Engineer: Here are the two sequences.

The target, a universal stress protein from Dokdonella: MKILLATDGSNQGLKAARFLMKNPGILGSKPDVLVLNVDLPLGRSLTTEVGVEAADRYHAESSEMAMRSTLALFKRAGVPCRAVALTGDPATIIAHVAKSKHRQMIVMGSHGHGTLGRLLLGSVTAKTMSLSEVPVLVVR

The starting design, a 72-residue minibinder: MSEEKKKEYKKDLGRFFKMVHRAKGKKGEFDPDNPEDVKKLPEGPREIFEVFKKSLSQEEIEEVFKEAKKEA

A model of the two together, with the target as the first chain:
């Protein structure tokens, strides 16, 4: 199955990756997993002060840190995947990449931050469900 | 620095603290006042944090840190 696994590096995002490893039937006989992190861009004032190259170094490290545990999980399991790091509005980019890279399903956590006052969907997850033209598997 | 620019920097700093905290996971929390914690940051994040320290007061940095910690 062609899967887009969106992660922000949170524990909830890692739960989504673990769910796929525990349920290989979802992956199918020919796994094709694209791991995506979308980093919110630095503000214009800060980017102007530090320059594009420094902002790019920051985003590269931020995305690497966000995907590190998920990629390690796939490597340990021997499940092939590819990693993509992008900068922009997360829900918009997740929905766009799922379409442009011909994903059959988006897999993501229910929320990315530790703010759990109630059992609510995170804003990125809710917006992704609204924008997506493919099934979204939300792992709690 | 204008109040609008400072507000934008504080938004960036809040996201910075949340990202660093998530990256540490169970290893404890990042202490922005500990030089050893700052040294352990990768070059990109470290470069950005140095600009925050130059541009915002210690009190402003602590305020943003406390707010980001509440949301963690």
């Amino acid at each position: 199955m062609k899967i887009l696994l969106a992660t922000d590096g949170s524990n909830q995002g890692l739960k989504a990756a673990r769910f796929l490893m525990k349920n290989p039937g979802i992956l199918g006989s020919k796994p094709d997993v694209l791991v995506l992190n979308v980093d919110l861009p630095l503000g214009r004032s800060l980017t102007t002060e530090v320059g594009v190259e420094a902002a790019d170094r920051y985003h590269a490290e931020s995305s690497e840190m966000a995907m590190r545990s998920t990629l390690a999980l796939f490597k340990r399991a021997g499940v092939p995947c590819r990693a993509v790091a992008l900068t922009g509005d997360p829900a918009t980019i997740i929905a766009h990449v799922a379409k442009s890279k011909h994903r059959q399903m988006i897999v993501m956590g229910s929320h990315g931050h530790g703010t759990l006052g109630r059992l609510l969907l995170g804003s990125v997850t809710a917006k992704t469900m609204s924008l997506s033209e493919v099934p979204v598997l939300v792992v709690r | 620095m204008s109040e609008e620019k400072k507000k934008e920097y504080k938004k960036d700093l809040g996201r910075f603290f949340k990202m660093v905290h998530r990256a540490k996971g169970k290893k404890g929390e990042f202490d922005p006042d500990n030089p050893e914690d700052v040294k352990k940051l990768p070059e990109g994040p470290r470069e950005i944090f140095e600009v925050f320290k130059k541009s915002l007061s210690q009190e402003e940095i602590e305020e943003v840190f406390k707010e980001a910690k509440k949301e963690a």

Where do they meet?

Analyst: The site spans the target's Asp39 to Gly43 stretch and the helices after it, which present Leu46, Val50, Tyr58 and Met65 among polar residues such as Glu49, Arg57 and Glu61. Target loops around Asp8 and His113 lie at the edge. The binder mainly uses its first and third helices. All structures and changes in binding here are computed, with no measurement to confirm them.

Engineer: Each round is compared with the parent, the best design so far. What does Glu8Lys + Ser55Arg + Ala72Tyr do?

Analyst: Predicted affinity is about unchanged. Binder Glu8 hydrogen-bonds to the target's Ser45 side chain and the backbone of Arg44 and Ser45, and lysine gives that up. Binder Arg55 gains a salt bridge to target Glu49, while Tyr72 stays off the interface. Loss and gain may cancel, and the parent stays.

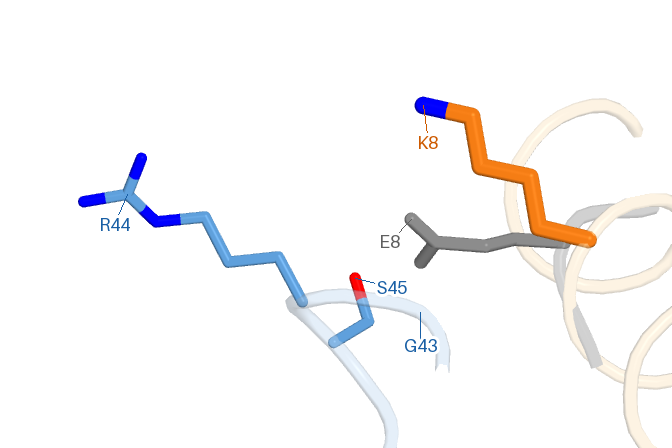
Glu8Lys near target Gly43, Arg44 and Ser45, with the old side chain gray, the new one orange and target residues blue. The close-ups each come from a single predicted structure, whose polar contacts are dashed; some don't hold up in repeat predictions, and the text doesn't count them.

Engineer: And Ala23Met + Gly44Phe?

Analyst: That pair is expected to reduce affinity. Binder Met23 meets target Met65 as alanine did, and Phe44 lies against target Arg57, Tyr58 and Glu61, which glycine hardly reached. But binder Pro45 loses target Tyr58, and Tyr9 and Arg22 lose hydrogen bonds. The added bulk may disturb the fit.

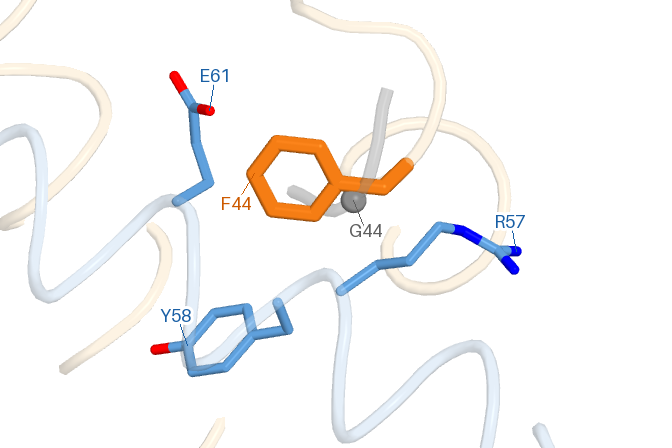
Gly44Phe beside target Arg57, Tyr58 and Glu61.

Engineer: What about Arg22Gln + Lys69Arg?

Analyst: It ties with the parent by the score. Binder Gln22 keeps arginine's hydrogen bond to target His113 and trades the backbone of Asp8 for that of Ser10, so a neutral polar group seems sufficient. Binder position 69 stays clear of the target.

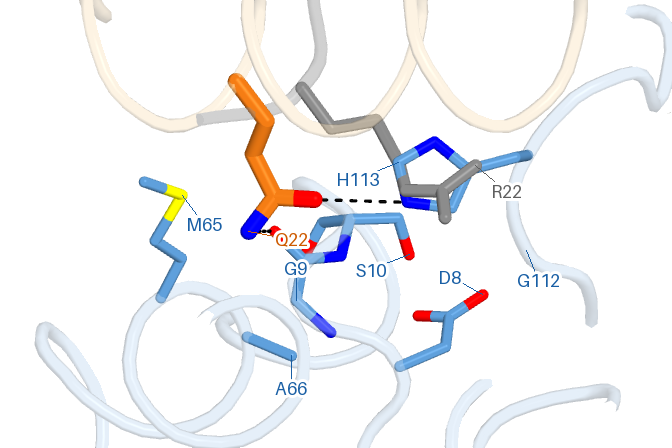
Arg22Gln with target Asp8, Gly9, Ser10 and His113.

Engineer: How does Glu8Gln + Phe16Ser fare?

Analyst: The model finds it about as likely to bind. Binder Gln8 drops glutamate's hydrogen bonds, and Ser16 replaces a ring contact with a hydrogen bond to target Tyr58. Binder Arg15 picks up a salt bridge to target Asp39, which may compensate.

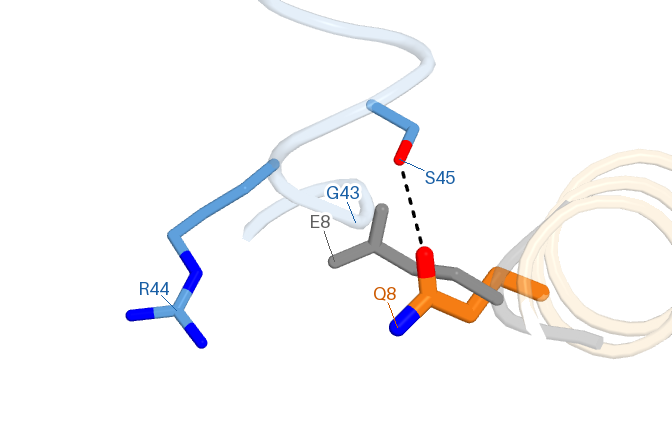
Glu8Gln near target Gly43, Arg44 and Ser45.

Engineer: And the same swap in Glu8Gln + Glu71Lys?

Analyst: No real change in affinity is expected. Binder Gln8 only rests against target Gly43, and position 71 loses a marginal contact with target Gly114 and Thr115. Glu8's hydrogen bonds look dispensable.

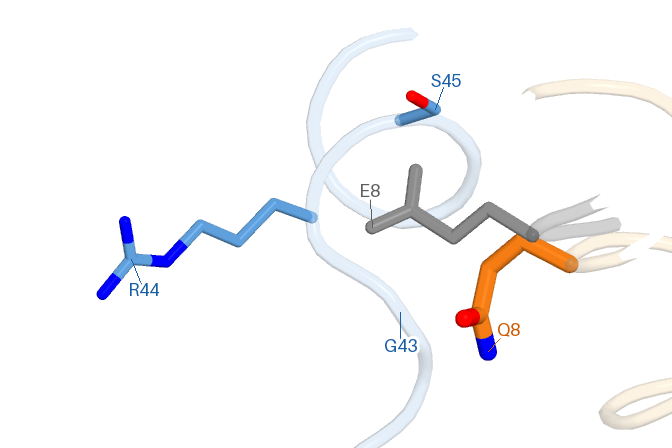
Glu8Gln with target Gly43, Arg44 and Ser45.

Engineer: What happens with Arg15Leu + Lys54Tyr?

Analyst: The score is level with the parent's. Binder Leu15 retains the contact with target Leu40 but cannot hydrogen-bond to the Pro41 backbone as arginine did. Binder Tyr54 reaches nothing on the target. New bonds from the binder backbone at 43 and 44 to target Glu61 may offset the loss.

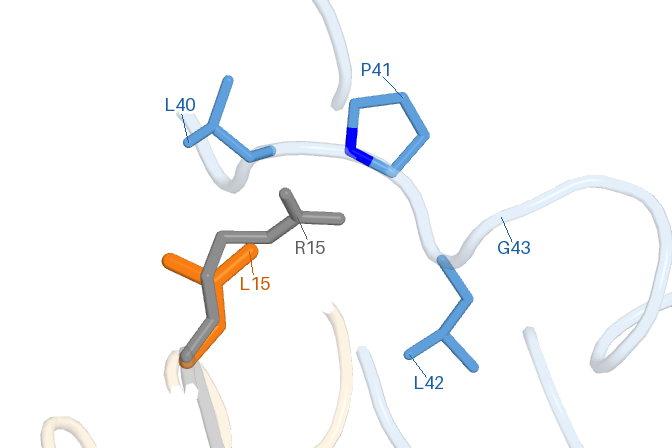
Arg15Leu along target Leu40, Pro41, Leu42 and Gly43.

Engineer: How about Phe52Tyr + Glu71Gln?

Analyst: This design is less likely to bind, by the model. Either ring at binder position 52 contacts target Leu46, and Gln71 gives up only a glancing contact, so the contacts don't explain the drop. Since lysine at 71 was tolerated, I suspect the added hydroxyl is poorly suited to a hydrophobic spot.

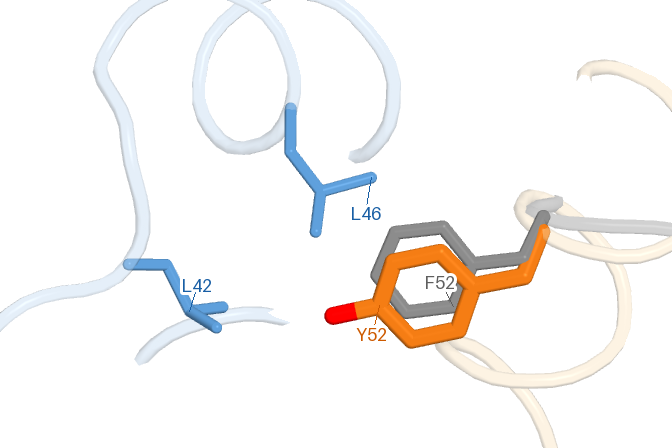
Phe52Tyr near target Leu42 and Leu46.

Engineer: What does Glu8Ala + Glu43Ala give?

Analyst: Expected affinity holds steady. Binder Ala8 loses hold of target Gly43 through Ser45, and Ala43 gives up a faint contact with target Arg57. Neither glutamate appears essential.

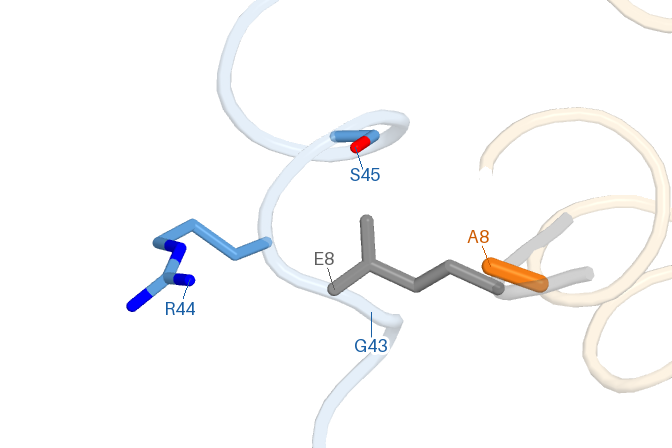
Glu8Ala opposite target Gly43, Arg44 and Ser45.

Engineer: And Asp12Tyr + Glu47Trp + Glu71Asn?

Analyst: Together they are expected to reduce affinity sharply. Binder Asp12 sits against target Leu42 and Leu46 and hydrogen-bonds to the Gly43 backbone. Tyrosine shifts toward target Leu40 and Pro41, and binder Glu8 loses its hydrogen bonds too. Binder Trp47 exchanges a salt bridge with target Arg57 for contact with Ala54, while Asn71 is off the interface. Crowding at 12 is plausible, but no swap is isolated.

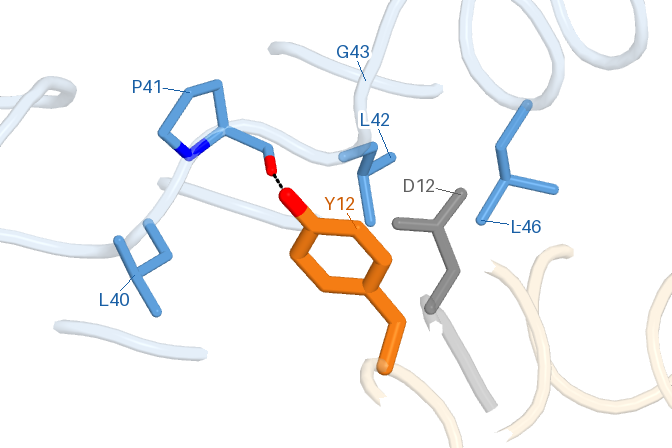
Asp12Tyr among target Leu40, Pro41, Leu42, Gly43 and Leu46.

Engineer: What comes of Lys5Gln + Tyr9Asp?

Analyst: It is far inferior by the score. Binder Gln5 still touches target Ser45. Binder Tyr9, however, covered target Ser45 and Leu46 and hydrogen-bonded to Glu49, whereas aspartate scarcely reaches the surface. Uncovering a leucine and putting a negative charge near a glutamate are the likely costs.

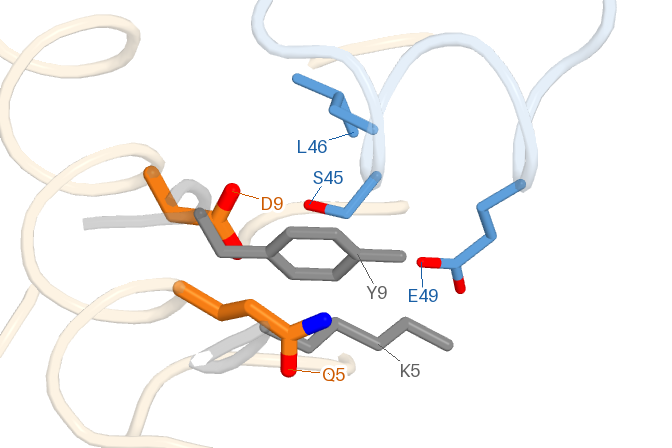
Tyr9Asp and Lys5Gln facing target Ser45, Leu46 and Glu49.

Engineer: How does Glu43Trp + Pro45Met do?

Analyst: It is expected to enhance affinity, and becomes the parent. Binder Trp43 lies against target Arg57, which glutamate only grazed. Binder Met45 keeps proline's contacts with target Tyr58 and Glu61 and extends to Met65. Unlike proline, it has a backbone NH, and the backbone at both 44 and 45 now hydrogen-bonds to target Glu61. That suits an acid facing the start of a helix, though either swap could contribute.

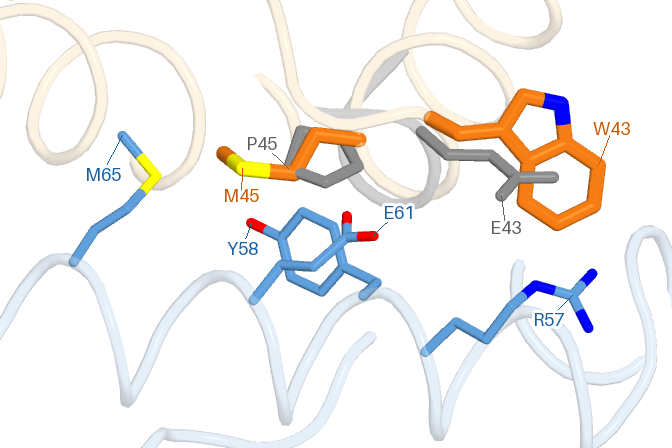
Pro45Met and Glu43Trp with target Arg57, Tyr58, Glu61 and Met65.

Engineer: On that parent, what about Lys5Ala + Glu8Asp?

Analyst: By the model, binding is no more or less likely. Binder Ala5 nearly loses target Ser45, and Asp8 bonds to that serine's side chain but no longer to the backbone. Binder Tyr9's hydrogen bond to target Glu49 also goes, with no evident cost.

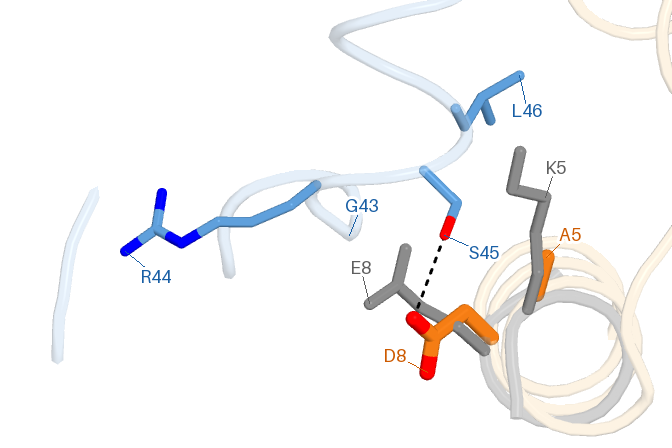
Glu8Asp and Lys5Ala near target Gly43, Arg44, Ser45 and Leu46.

Engineer: And Lys5Glu + Glu47Ala?

Analyst: The two designs are comparable by the score. Binder Glu5 hydrogen-bonds to target Ser45, and Ala47 forfeits the salt bridge to target Arg57. Binder Trp43 spreads onto target Glu53 and Ala54, so the bridge is either minor or compensated.

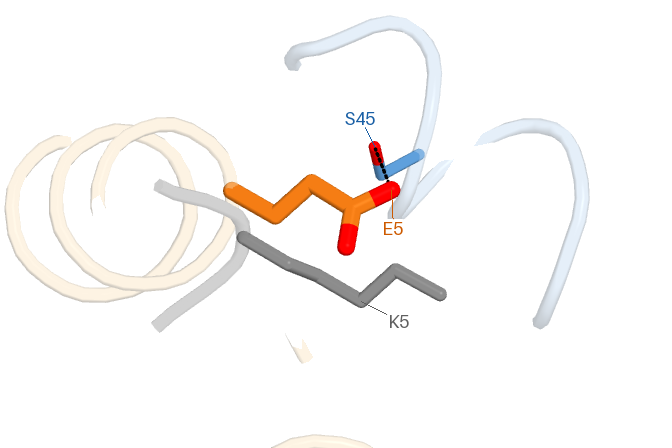
Lys5Glu beside target Ser45.

Engineer: What is the result for Tyr9Val + Asp12Ala?

Analyst: Affinity is expected to fall. Binder Val9 still touches target Leu46 but not Ser45 or Glu49. Binder Ala12 loses the bond to the target's Gly43 backbone and only skims Leu42 and Leu46. Shrinking both side chains probably leaves those leucines poorly covered.

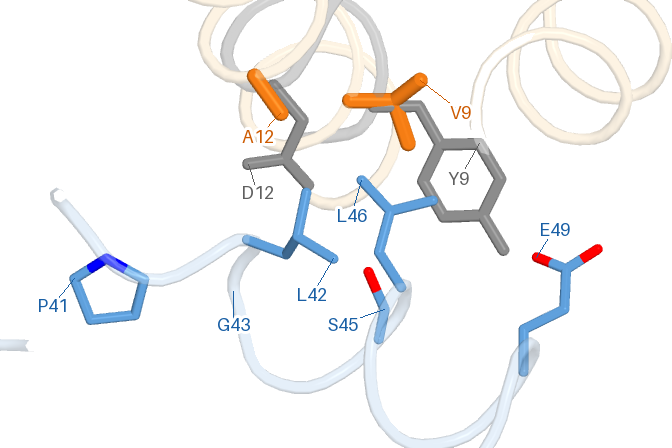
Asp12Ala and Tyr9Val near target Leu42, Gly43, Ser45, Leu46 and Glu49.

Engineer: How about Tyr9Leu + Met19Arg + Met45Phe?

Analyst: The model makes this much less likely to bind. Binder Leu9 keeps only target Leu46, and Lys5 slips off target Ser45. Binder Arg19 replaces methionine's packing with a salt bridge to target Asp39 and hydrogen bonds to Tyr58 and Ser62, while Phe45 adds contact with target Ser62. Those gains look reasonable, so suspicion falls on losing the ring at 9.

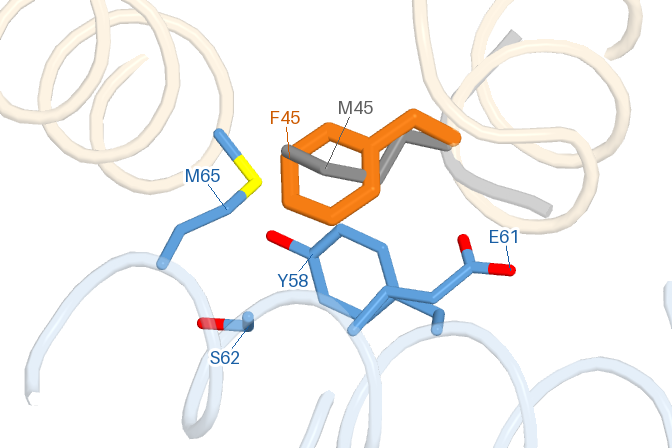
Met45Phe against target Tyr58, Glu61, Ser62 and Met65.

Engineer: What does Tyr9Arg + Ile48Tyr do?

Analyst: It comes out greatly inferior by the score. Binder Arg9 forms a salt bridge with target Glu49 but leaves Ser45. Binder Tyr48 reaches beyond isoleucine's partners, target Val50 and Tyr58, to Leu42, Leu46 and the backbone of Ala54 and Ala55. Meanwhile binder Val51 loses target Leu46 and Val50. The larger residue may wedge the surfaces apart, though position 9 could equally be responsible.

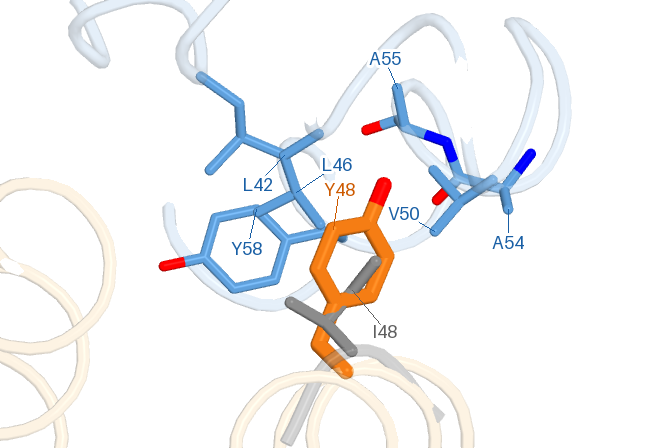
Ile48Tyr among target Leu42, Leu46, Val50, Ala54, Ala55 and Tyr58.

Engineer: And Arg22Gln + Trp43Glu + Met45Phe?

Analyst: This one is superior by the score and takes over as parent. Binder Phe45 keeps methionine's contacts and backbone bond and adds target Ser62. The restored binder Glu43 leaves target Arg57 but bonds to Glu61 through its backbone. Binder Gln22 stays beside target Ser10 without the bond to Asp8. As Gln22 made little difference earlier, the ring's fit between target Tyr58 and Met65 is the likeliest gain.

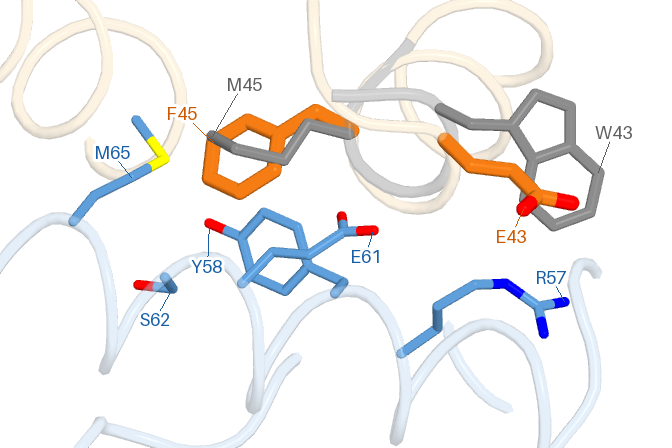
Met45Phe and Trp43Glu with target Arg57, Tyr58, Glu61, Ser62 and Met65.

Engineer: What about Met19Arg + Glu47Phe?

Analyst: It is more likely to bind, by the model, and is the new parent. Binder Met19 touched only target Met65 here. Arginine keeps that, adds Ala66, forms a salt bridge with Asp39 and hydrogen-bonds to Ser62 and the Asp8 backbone, so its long stem and charged tip both find partners. Binder Phe47 trades the bridge to target Arg57 for hydrophobic contact with Val50 and Ala54. Either swap may drive the gain. With Arg19 and Phe45 both present here, Tyr9Leu looks the probable cause of the earlier drop.

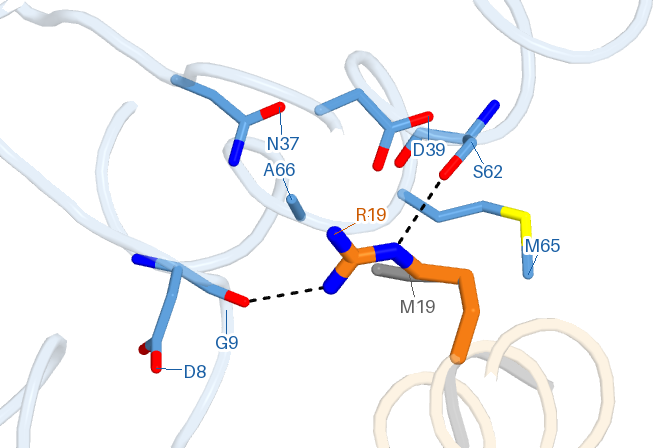
Met19Arg with target Asp8, Asp39, Ser62, Met65 and Ala66.

Engineer: How does Tyr9Phe + Phe16Trp compare?

Analyst: Affinity is expected to stay much the same, so the parent remains. Binder Phe9 still covers target Ser45 and Leu46 without the hydrogen bond to Glu49, and Trp16 meets target Tyr58 as phenylalanine did. At position 9, the ring seems to matter more than the hydroxyl.

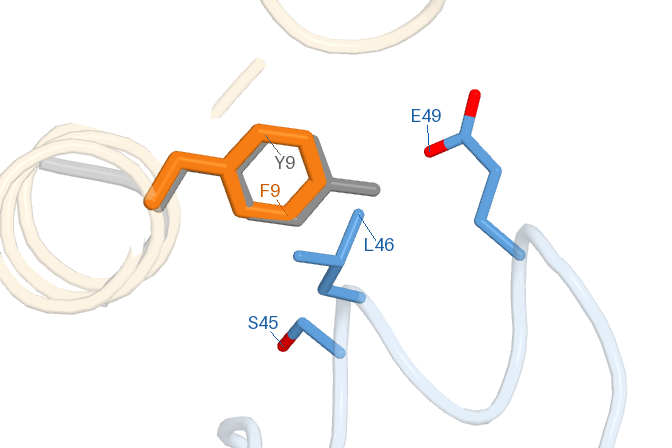
Tyr9Phe facing target Ser45, Leu46 and Glu49.

Engineer: Which design is best overall?

Analyst: The one carrying Met19Arg + Arg22Gln + Pro45Phe + Glu47Phe relative to the start. It is far superior to the start by the score, and its interface is predicted with confidence.

Its sequence is: MSEEKKKEYKKDLGRFFKRVHQAKGKKGEFDPDNPEDVKKLPEGFRFIFEVFKKSLSQEEIEEVFKEAKKEA

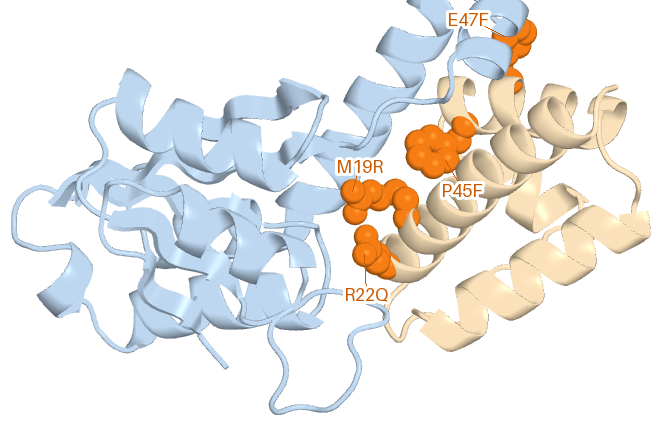
The whole final complex, with the target pale blue, the binder pale orange and side chains that differ from the start as orange spheres.

Engineer: So what does this target want from a binder?

Analyst: The predictions favor covering its hydrophobic patches while pairing with nearby acids. Around target Leu42 and Leu46, that means an aromatic ring at binder position 9, aspartate at 12 and phenylalanine at 52. On the target's Val50 to Met65 face, they favor phenylalanine at binder 45 and 47, isoleucine at 48, and backbone NH groups at 44 and 45 free to meet target Glu61. Arginine at binder 19 reaches target Asp39 and Ser62. Binder positions 5, 8, 15, 16 and 22 appear tolerant.

The predictions argue against a nonaromatic residue at binder 9, tyrosine or alanine at 12, added bulk at 23 and 44 together, and tyrosine at 48 or 52. These swaps all came in combinations, so individual blame is an inference. Extra contacts are also a poor guide to predicted affinity when they come at a neighbor's expense.